# Minibinder edits against an archaeal Toprim domain-containing protein

The target was a Toprim domain-containing protein from Archaea.

Target sequence: MHYQEQGAWTRFGGIPVVVEGTRDERTLRALGFTGPIEKVNRGWDRPRLIAYLHSEYCSRPTPDRSPSVILLMDWDRTGGRIQSSIRERLMAMDCPVDEDLRNVLLRTMKPEGRTVESLWLMPHLLIH

Starting binder sequence: EEEEAIEELLEELEELRRRTRRRRARRRRRGRSGASKYGIDYNSFLSKLISIYSTVLFILIFQ

Structure prediction before any mutation:
Amino acid sequence: MHYQEQGAWTRFGGIPVVVEGTRDERTLRALGFTGPIEKVNRGWDRPRLIAYLHSEYCSRPTPDRSPSVILLMDWDRTGGRIQSSIRERLMAMDCPVDEDLRNVLLRTMKPEGRTVESLWLMPHLLIH
Amino acid sequence: EEEEAIEELLEELEELRRRTRRRRARRRRRGRSGASKYGIDYNSFLSKLISIYSTVLFILIFQ
């Protein structure tokens, strides 16, 4: 279950992970991430999503060089287009983003495992 | 090879965890406050990923 009730204080003190959809959110929670999660697929157009992310996470000062959001779209071709679109729009509004985890996974994960969901599924498949 | 891919993943995740810890350390310059639980949550998440894939690597090497 996704909780937004942490959002009020974590909005001022936490950096969200932005993922594509609900399966990705469930995966992050199963893997132990307890911070804020924002989903791209929520029935909003891109400008509305960008305005929301900026308002929630980028309107307040952050520590020097700290990103305001972590972007983690699937590291396949479709996810890459979404990732680039959001990065460019947020950076144009002076909202720093972190793509480091996605870049690690893109460099190291097999092509058939290039979704956030695979972070949970691949260990189980490899062991079994 | 699966083992080599997982080794590379683990090396990269450990570097990312170190980078994230440096960001948290800079924030602590204002006392112990670490006011953002999110930085702690993300570092713990990276540690969990490292643990899971370390276990997978161990099993693959010693099967």

All structures, and every verdict on whether binding rose, fell or held steady, came from computation rather than measurement.

## The first helix and the loop region

The first mutant of the binder was E12F+Y38K+Y42H. E12 had formed a salt bridge with target R107 and lain against target V104, while Y38 rested on target I15 and Y42 on target I70 and L101. The mutant was far inferior by the score to its parent (the best design so far) and had no reliable bound structure. Losing a charge pair and nonpolar packing together may have been responsible.

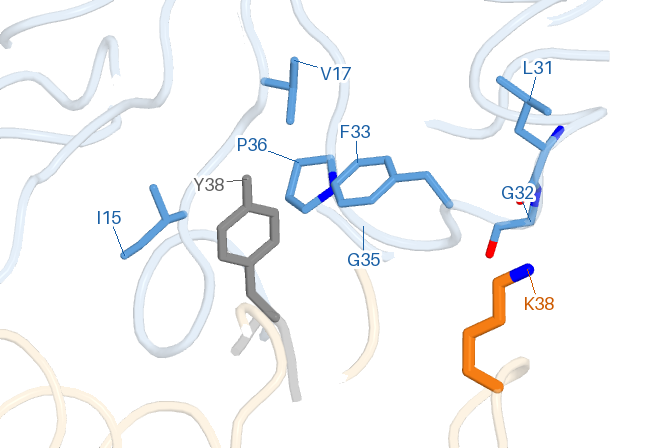
Y38K near target I15 and F33, overlaid on the parent's pose, with the old side chain gray, the new one orange and target residues blue. In every panel, a dashed line is a polar contact in that particular model; the description keeps to bonds found in a majority of the models.

E8D+E12Y+Y38N again replaced E12 and Y38, along with E8, which had leaned on target T108. It was predicted to impair binding severely, and its position on the target was uncertain. Tyrosine could not supply the charge that paired with target R107, and asparagine probably offered target I15 too little nonpolar surface.

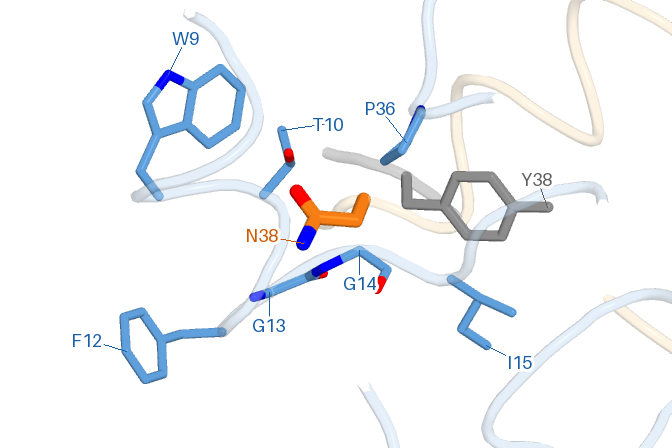
Y38N near target G13, G14 and I15, overlaid on the parent's pose.

E2K+K37H+Y42M combined a new side chain at 42 with edits to E2 and K37, which had only grazed target L126 and G13, respectively. This was expected to be a much weaker binder, with no dependable placement. Y42 had the most substantial contacts, so flexible methionine may have been a poor substitute for its ring.

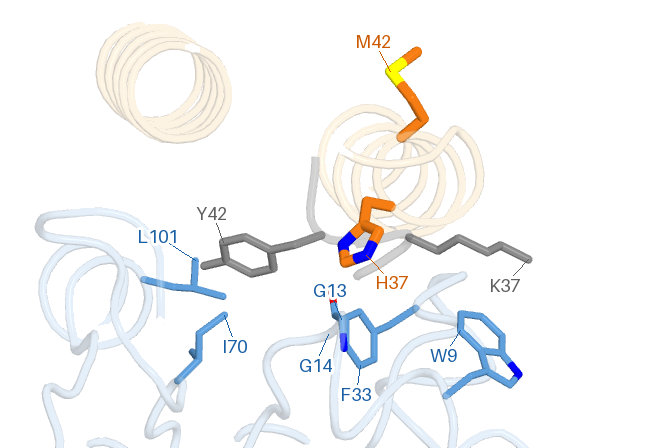
Y42M and K37H near target G13, I70 and L101, overlaid on the parent's pose.

In A5L+L9K+K48E, L9 had rested on target T108, A5 had brushed the same residue, and K48 had just reached target L31. The score fell steeply, and no trustworthy complex emerged. Placing a charge at the packed position 9 was one plausible cause.

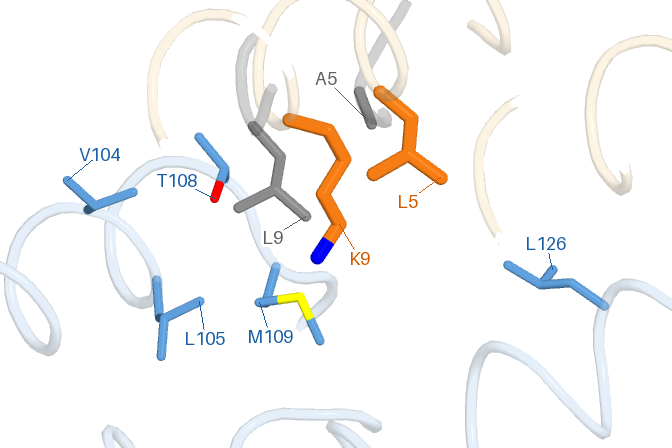
L9K and A5L near target V104, L105 and T108, overlaid on the parent's pose.

E8W+R23K+Y38L altered the contacts of E8 with target T108 and Y38 with target I15, plus R23, which lay on target P67 and paired with target D98. Predicted binding was far poorer, and the pose was unresolved. Keeping a positive charge at 23 and a hydrophobic group at 38 was not enough, although the bulky W8 could also have interfered.

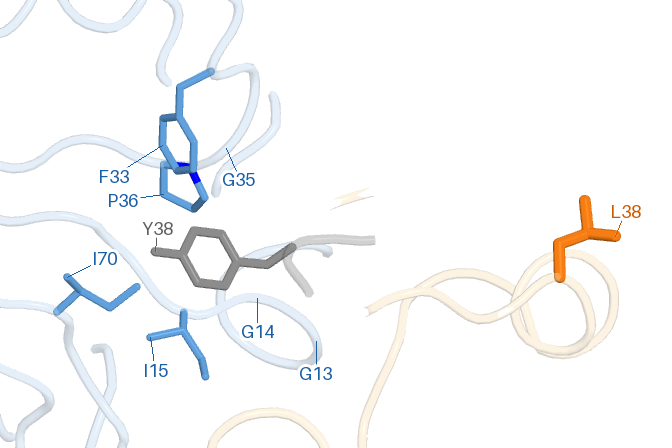
Y38L near target I15, F33 and I70, overlaid on the parent's pose.

K37F+Y42Q+L49I changed the lightly engaged K37, the ring of Y42, and L49, which had sat against target L31. It too was far inferior by the score and could not be placed reliably. Polar glutamine was probably ill suited to target I70 and L101. The starting design remained the parent.

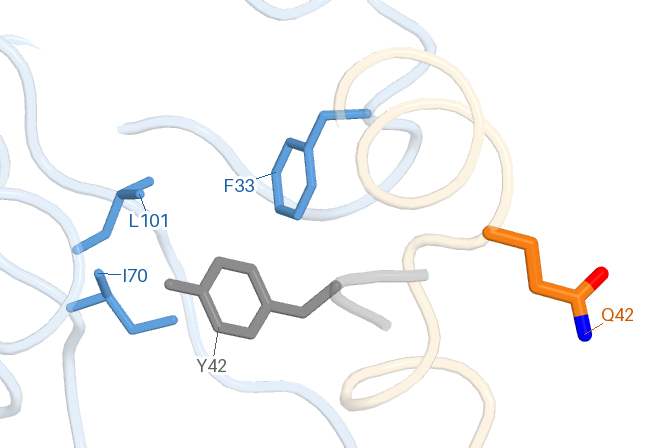
Y42Q near target F33, I70 and L101, overlaid on the parent's pose.

## The outer ends of the helices

I6V+E8R+L60I edited I6 and L60, both in faint contact with target L126, and E8, beside target T108. The mutant was predicted to improve binding and became the parent. V6 and I60 remained marginal, and R8 touched target T108 less than E8 had, so the contacts did not explain the gain.

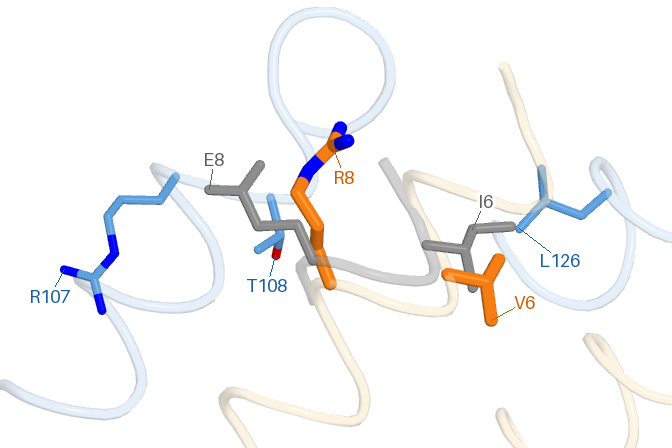
E8R and I6V near target R107, T108 and L126.

In E2R+A5R+S33P, E2 had no consistent partner, while A5 skimmed target T108 and S33 skimmed target F12. The score was essentially unchanged, and the parent was kept. R2 lay on target L126 and hydrogen-bonded to the backbone of target L126 and I127. R5 bonded to the backbone of target T108 and M109 and formed a salt bridge with target E112. Losses elsewhere may have offset these additions: P33 made no lasting contact, R23 and Y38 lost interactions with target P67, and Y42 left target L101.

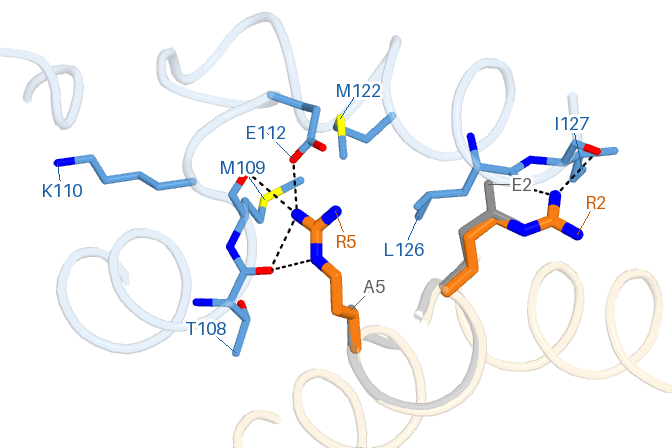
A5R and E2R near target T108, M109, E112, L126 and I127.

## The second helix and the preceding loop

D41E+F45V+I52V changed the inner face of the interface. D41 had hydrogen-bonded to target T34 beside G35, F45 had nestled among target L28, L31 and F33, and I52 had met target P123. A much weaker binder was expected, with no credible pose. The smaller valines probably left gaps, and the longer glutamate may have misplaced the hydrogen bond.

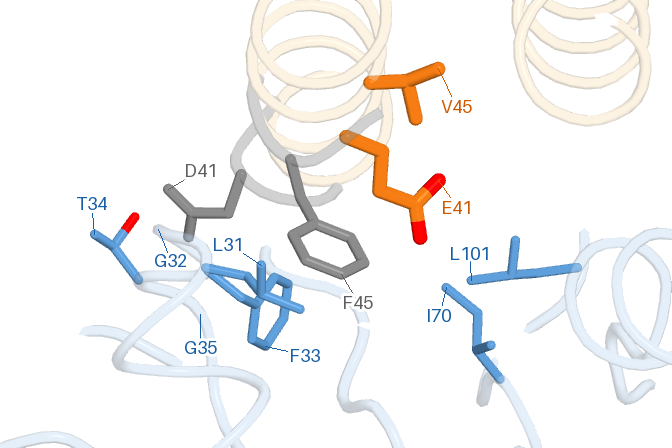
F45V and D41E near target L31, F33 and T34, overlaid on the parent's pose.

Before R8Q+R32V+G39F, R32 had rested on target P63, R8 had grazed target T108, and G39 had lain at the edge of target G13 and I15. The edits were predicted to impair binding and were dropped. Q8 settled on target T108, but V32 only brushed target D64 and F39 found no stable partner. D41 lost its packing on target T34 and G35, and Y38 its bond to the target P67 backbone, suggesting a disturbed loop.

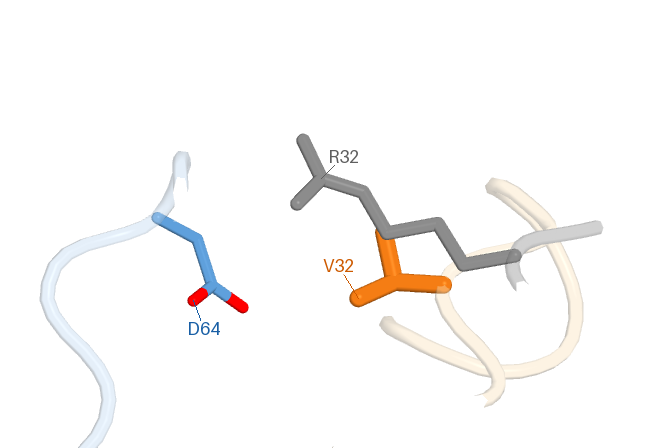
R32V near target D64, with the parent overlaid on the new pose.

E2R+A5R+K37N revisited the unengaged E2 and marginal A5, this time with K37, which had barely reached target G13. It was superior by the score and became the parent. The arginines made the same contacts as before. N37 lay against target G13, D41 gained packing and a backbone hydrogen bond there, and L16 reached target V104, although R23 lost a salt bridge to target D100 and L49 left target L31. Since the arginines had brought no net gain alongside S33P, either K37N or the retention of S33 may have made the difference.

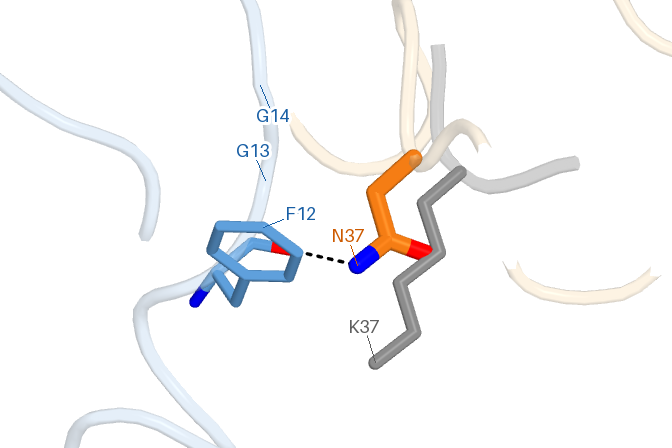
K37N near target F12, G13 and G14.

## Contacts along both helices

R5Q+L9H+E12D replaced R5, with its backbone bonds and salt bridge to target E112; L9, on target T108; and E12, which met target V104 and R107. Predicted binding dropped sharply, leaving no reliable pose. Glutamine lacked the charge, histidine was more polar than leucine, and aspartate may have been too short for target R107.

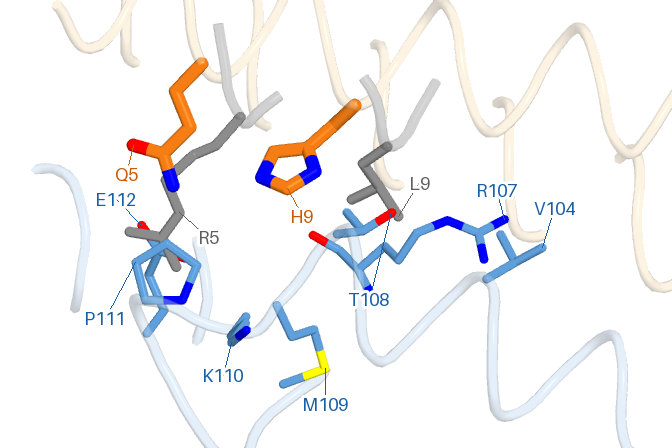
R5Q and L9H near target V104, T108 and E112.

In R8E+D41A+I52W, R8 had by then been bonded to the backbone of target R107, D41 to target G13 and T34, and I52 had rested on target P123. The mutant was far inferior by the score. E8 lay on target T108, A41 retained only target F33, and W52 spread across target L31, W120 and P123. The larger ring apparently did not compensate for the lost hydrogen bonds.

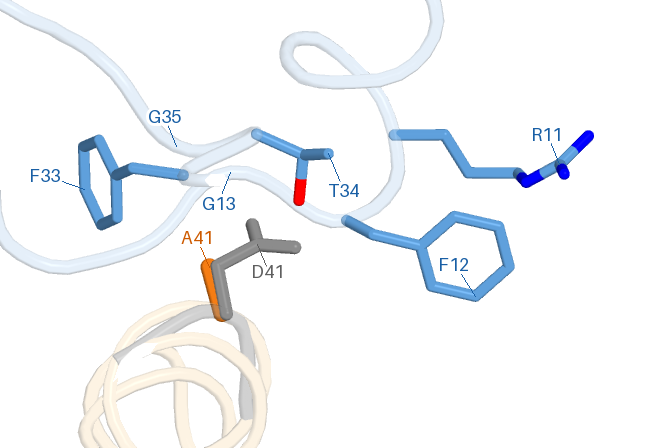
D41A near target G13, F33 and T34.

L16A+F45L+Q63T shortened L16, which had covered target D100, L101 and V104, and F45, which met target L28, L31 and F33. Q63 had scarcely touched target I127. This was expected to be a far weaker binder. The pose shifted, A16 only skimmed target D100 and V104, L45 moved to target F33 and L101, and T63 had no regular contact. Reduced hydrophobic bulk probably loosened the fit of both helices.

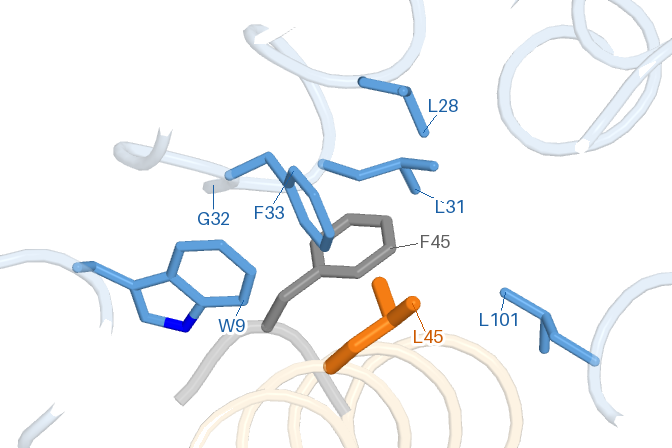
F45L near target L28, L31, F33 and L101.

R23F+R27Q+I52L removed R23 from target P67 and D98, R27 from the fringe of target T62, D64 and S66, and I52 from target P123. It was predicted to impair binding greatly, and its placement was doubtful. Removing positive charges beside target aspartates was a plausible cause.

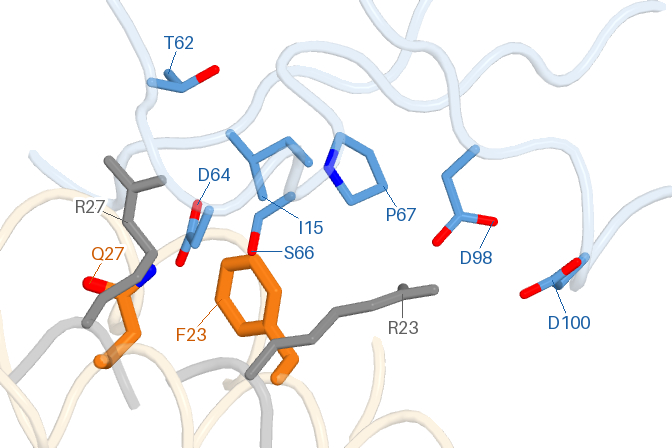
R23F and R27Q near target D64, P67 and D98, overlaid on the parent's pose.

In L13Y+R27S+Y53F, L13 had grazed target L101 and R27 was peripheral, whereas Y53 had lain on target M109, P123 and L126 and hydrogen-bonded to the target L119 backbone. The score was much poorer. The binder adopted a different pose, with Y13 on target T108, S27 disengaged, and F53 among target L28, L31, F33, L101 and L105. The hydroxyl of Y53 may have helped to fix the original alignment.

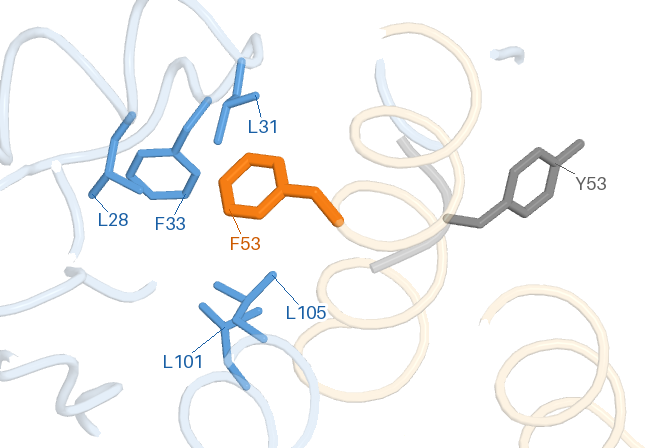
Y53F near target L28, L31, F33, L101 and L105, with the parent overlaid on the new pose.

D41A+L46F+K48P replaced D41, bonded to target G13 and T34, together with L46 and K48, which lightly touched target L101 and L31, respectively. Far weaker binding was expected, and no convincing complex formed. Alanine could not make aspartate's side-chain bonds, and proline probably distorted the helix.

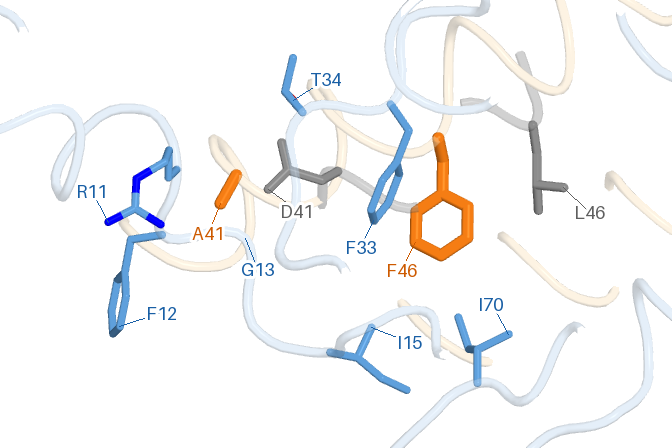
D41A and L46F near target G13, F33, T34 and I70, overlaid on the parent's pose.

## The overall interface

The best design carried E2R+A5R+I6V+E8R+K37N+L60I. It was far superior to the start by the score, and its interface was predicted with confidence.

Final binder sequence: EREERVERLLEELEELRRRTRRRRARRRRRGRSGASNYGIDYNSFLSKLISIYSTVLFIIIFQ

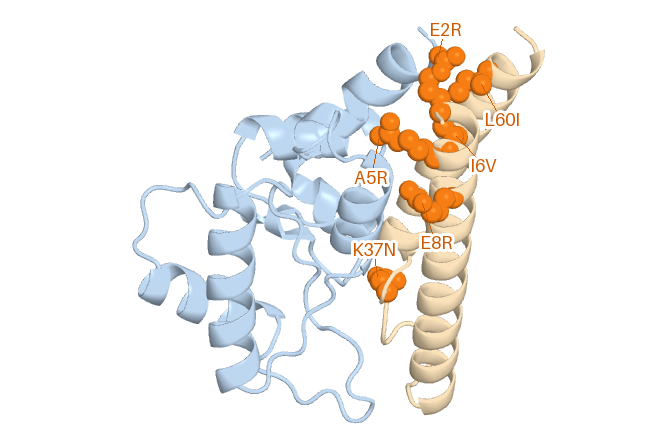
The final complex, with the target pale blue, the binder pale orange and side chains that differ from the start as orange spheres.

Because edits came in groups, each residue's role remained an inference. The predictions favored a hydrophobic second helix: aromatic Y42 against target I70 and L101, F45 against target L28, L31 and F33, and I52, V56 and I59 along the target surface from P123 to I127. They also favored precise hydrogen bonding, from D41 to target G13 and T34, Y38 to the target P67 backbone, and Y53 to the target L119 backbone.

On the first helix, the preferred pattern was nonpolar L9 and L16 amid complementary charges: E12 for target R107, R19 for target D100, R23 for target D98 and R5 for target E112. Long arginines at 2, 5 and 8 reached the target backbone, and the compact N37 fitted beside target G13.

The predictions disfavored mutants that shrank L16 or F45, replaced the tyrosines at 38, 42 or 53, altered E12, R23 or D41, or put a polar group at 9 or a proline within the second helix. The predicted gains came from edits at the edges of the interface that left these central residues in place.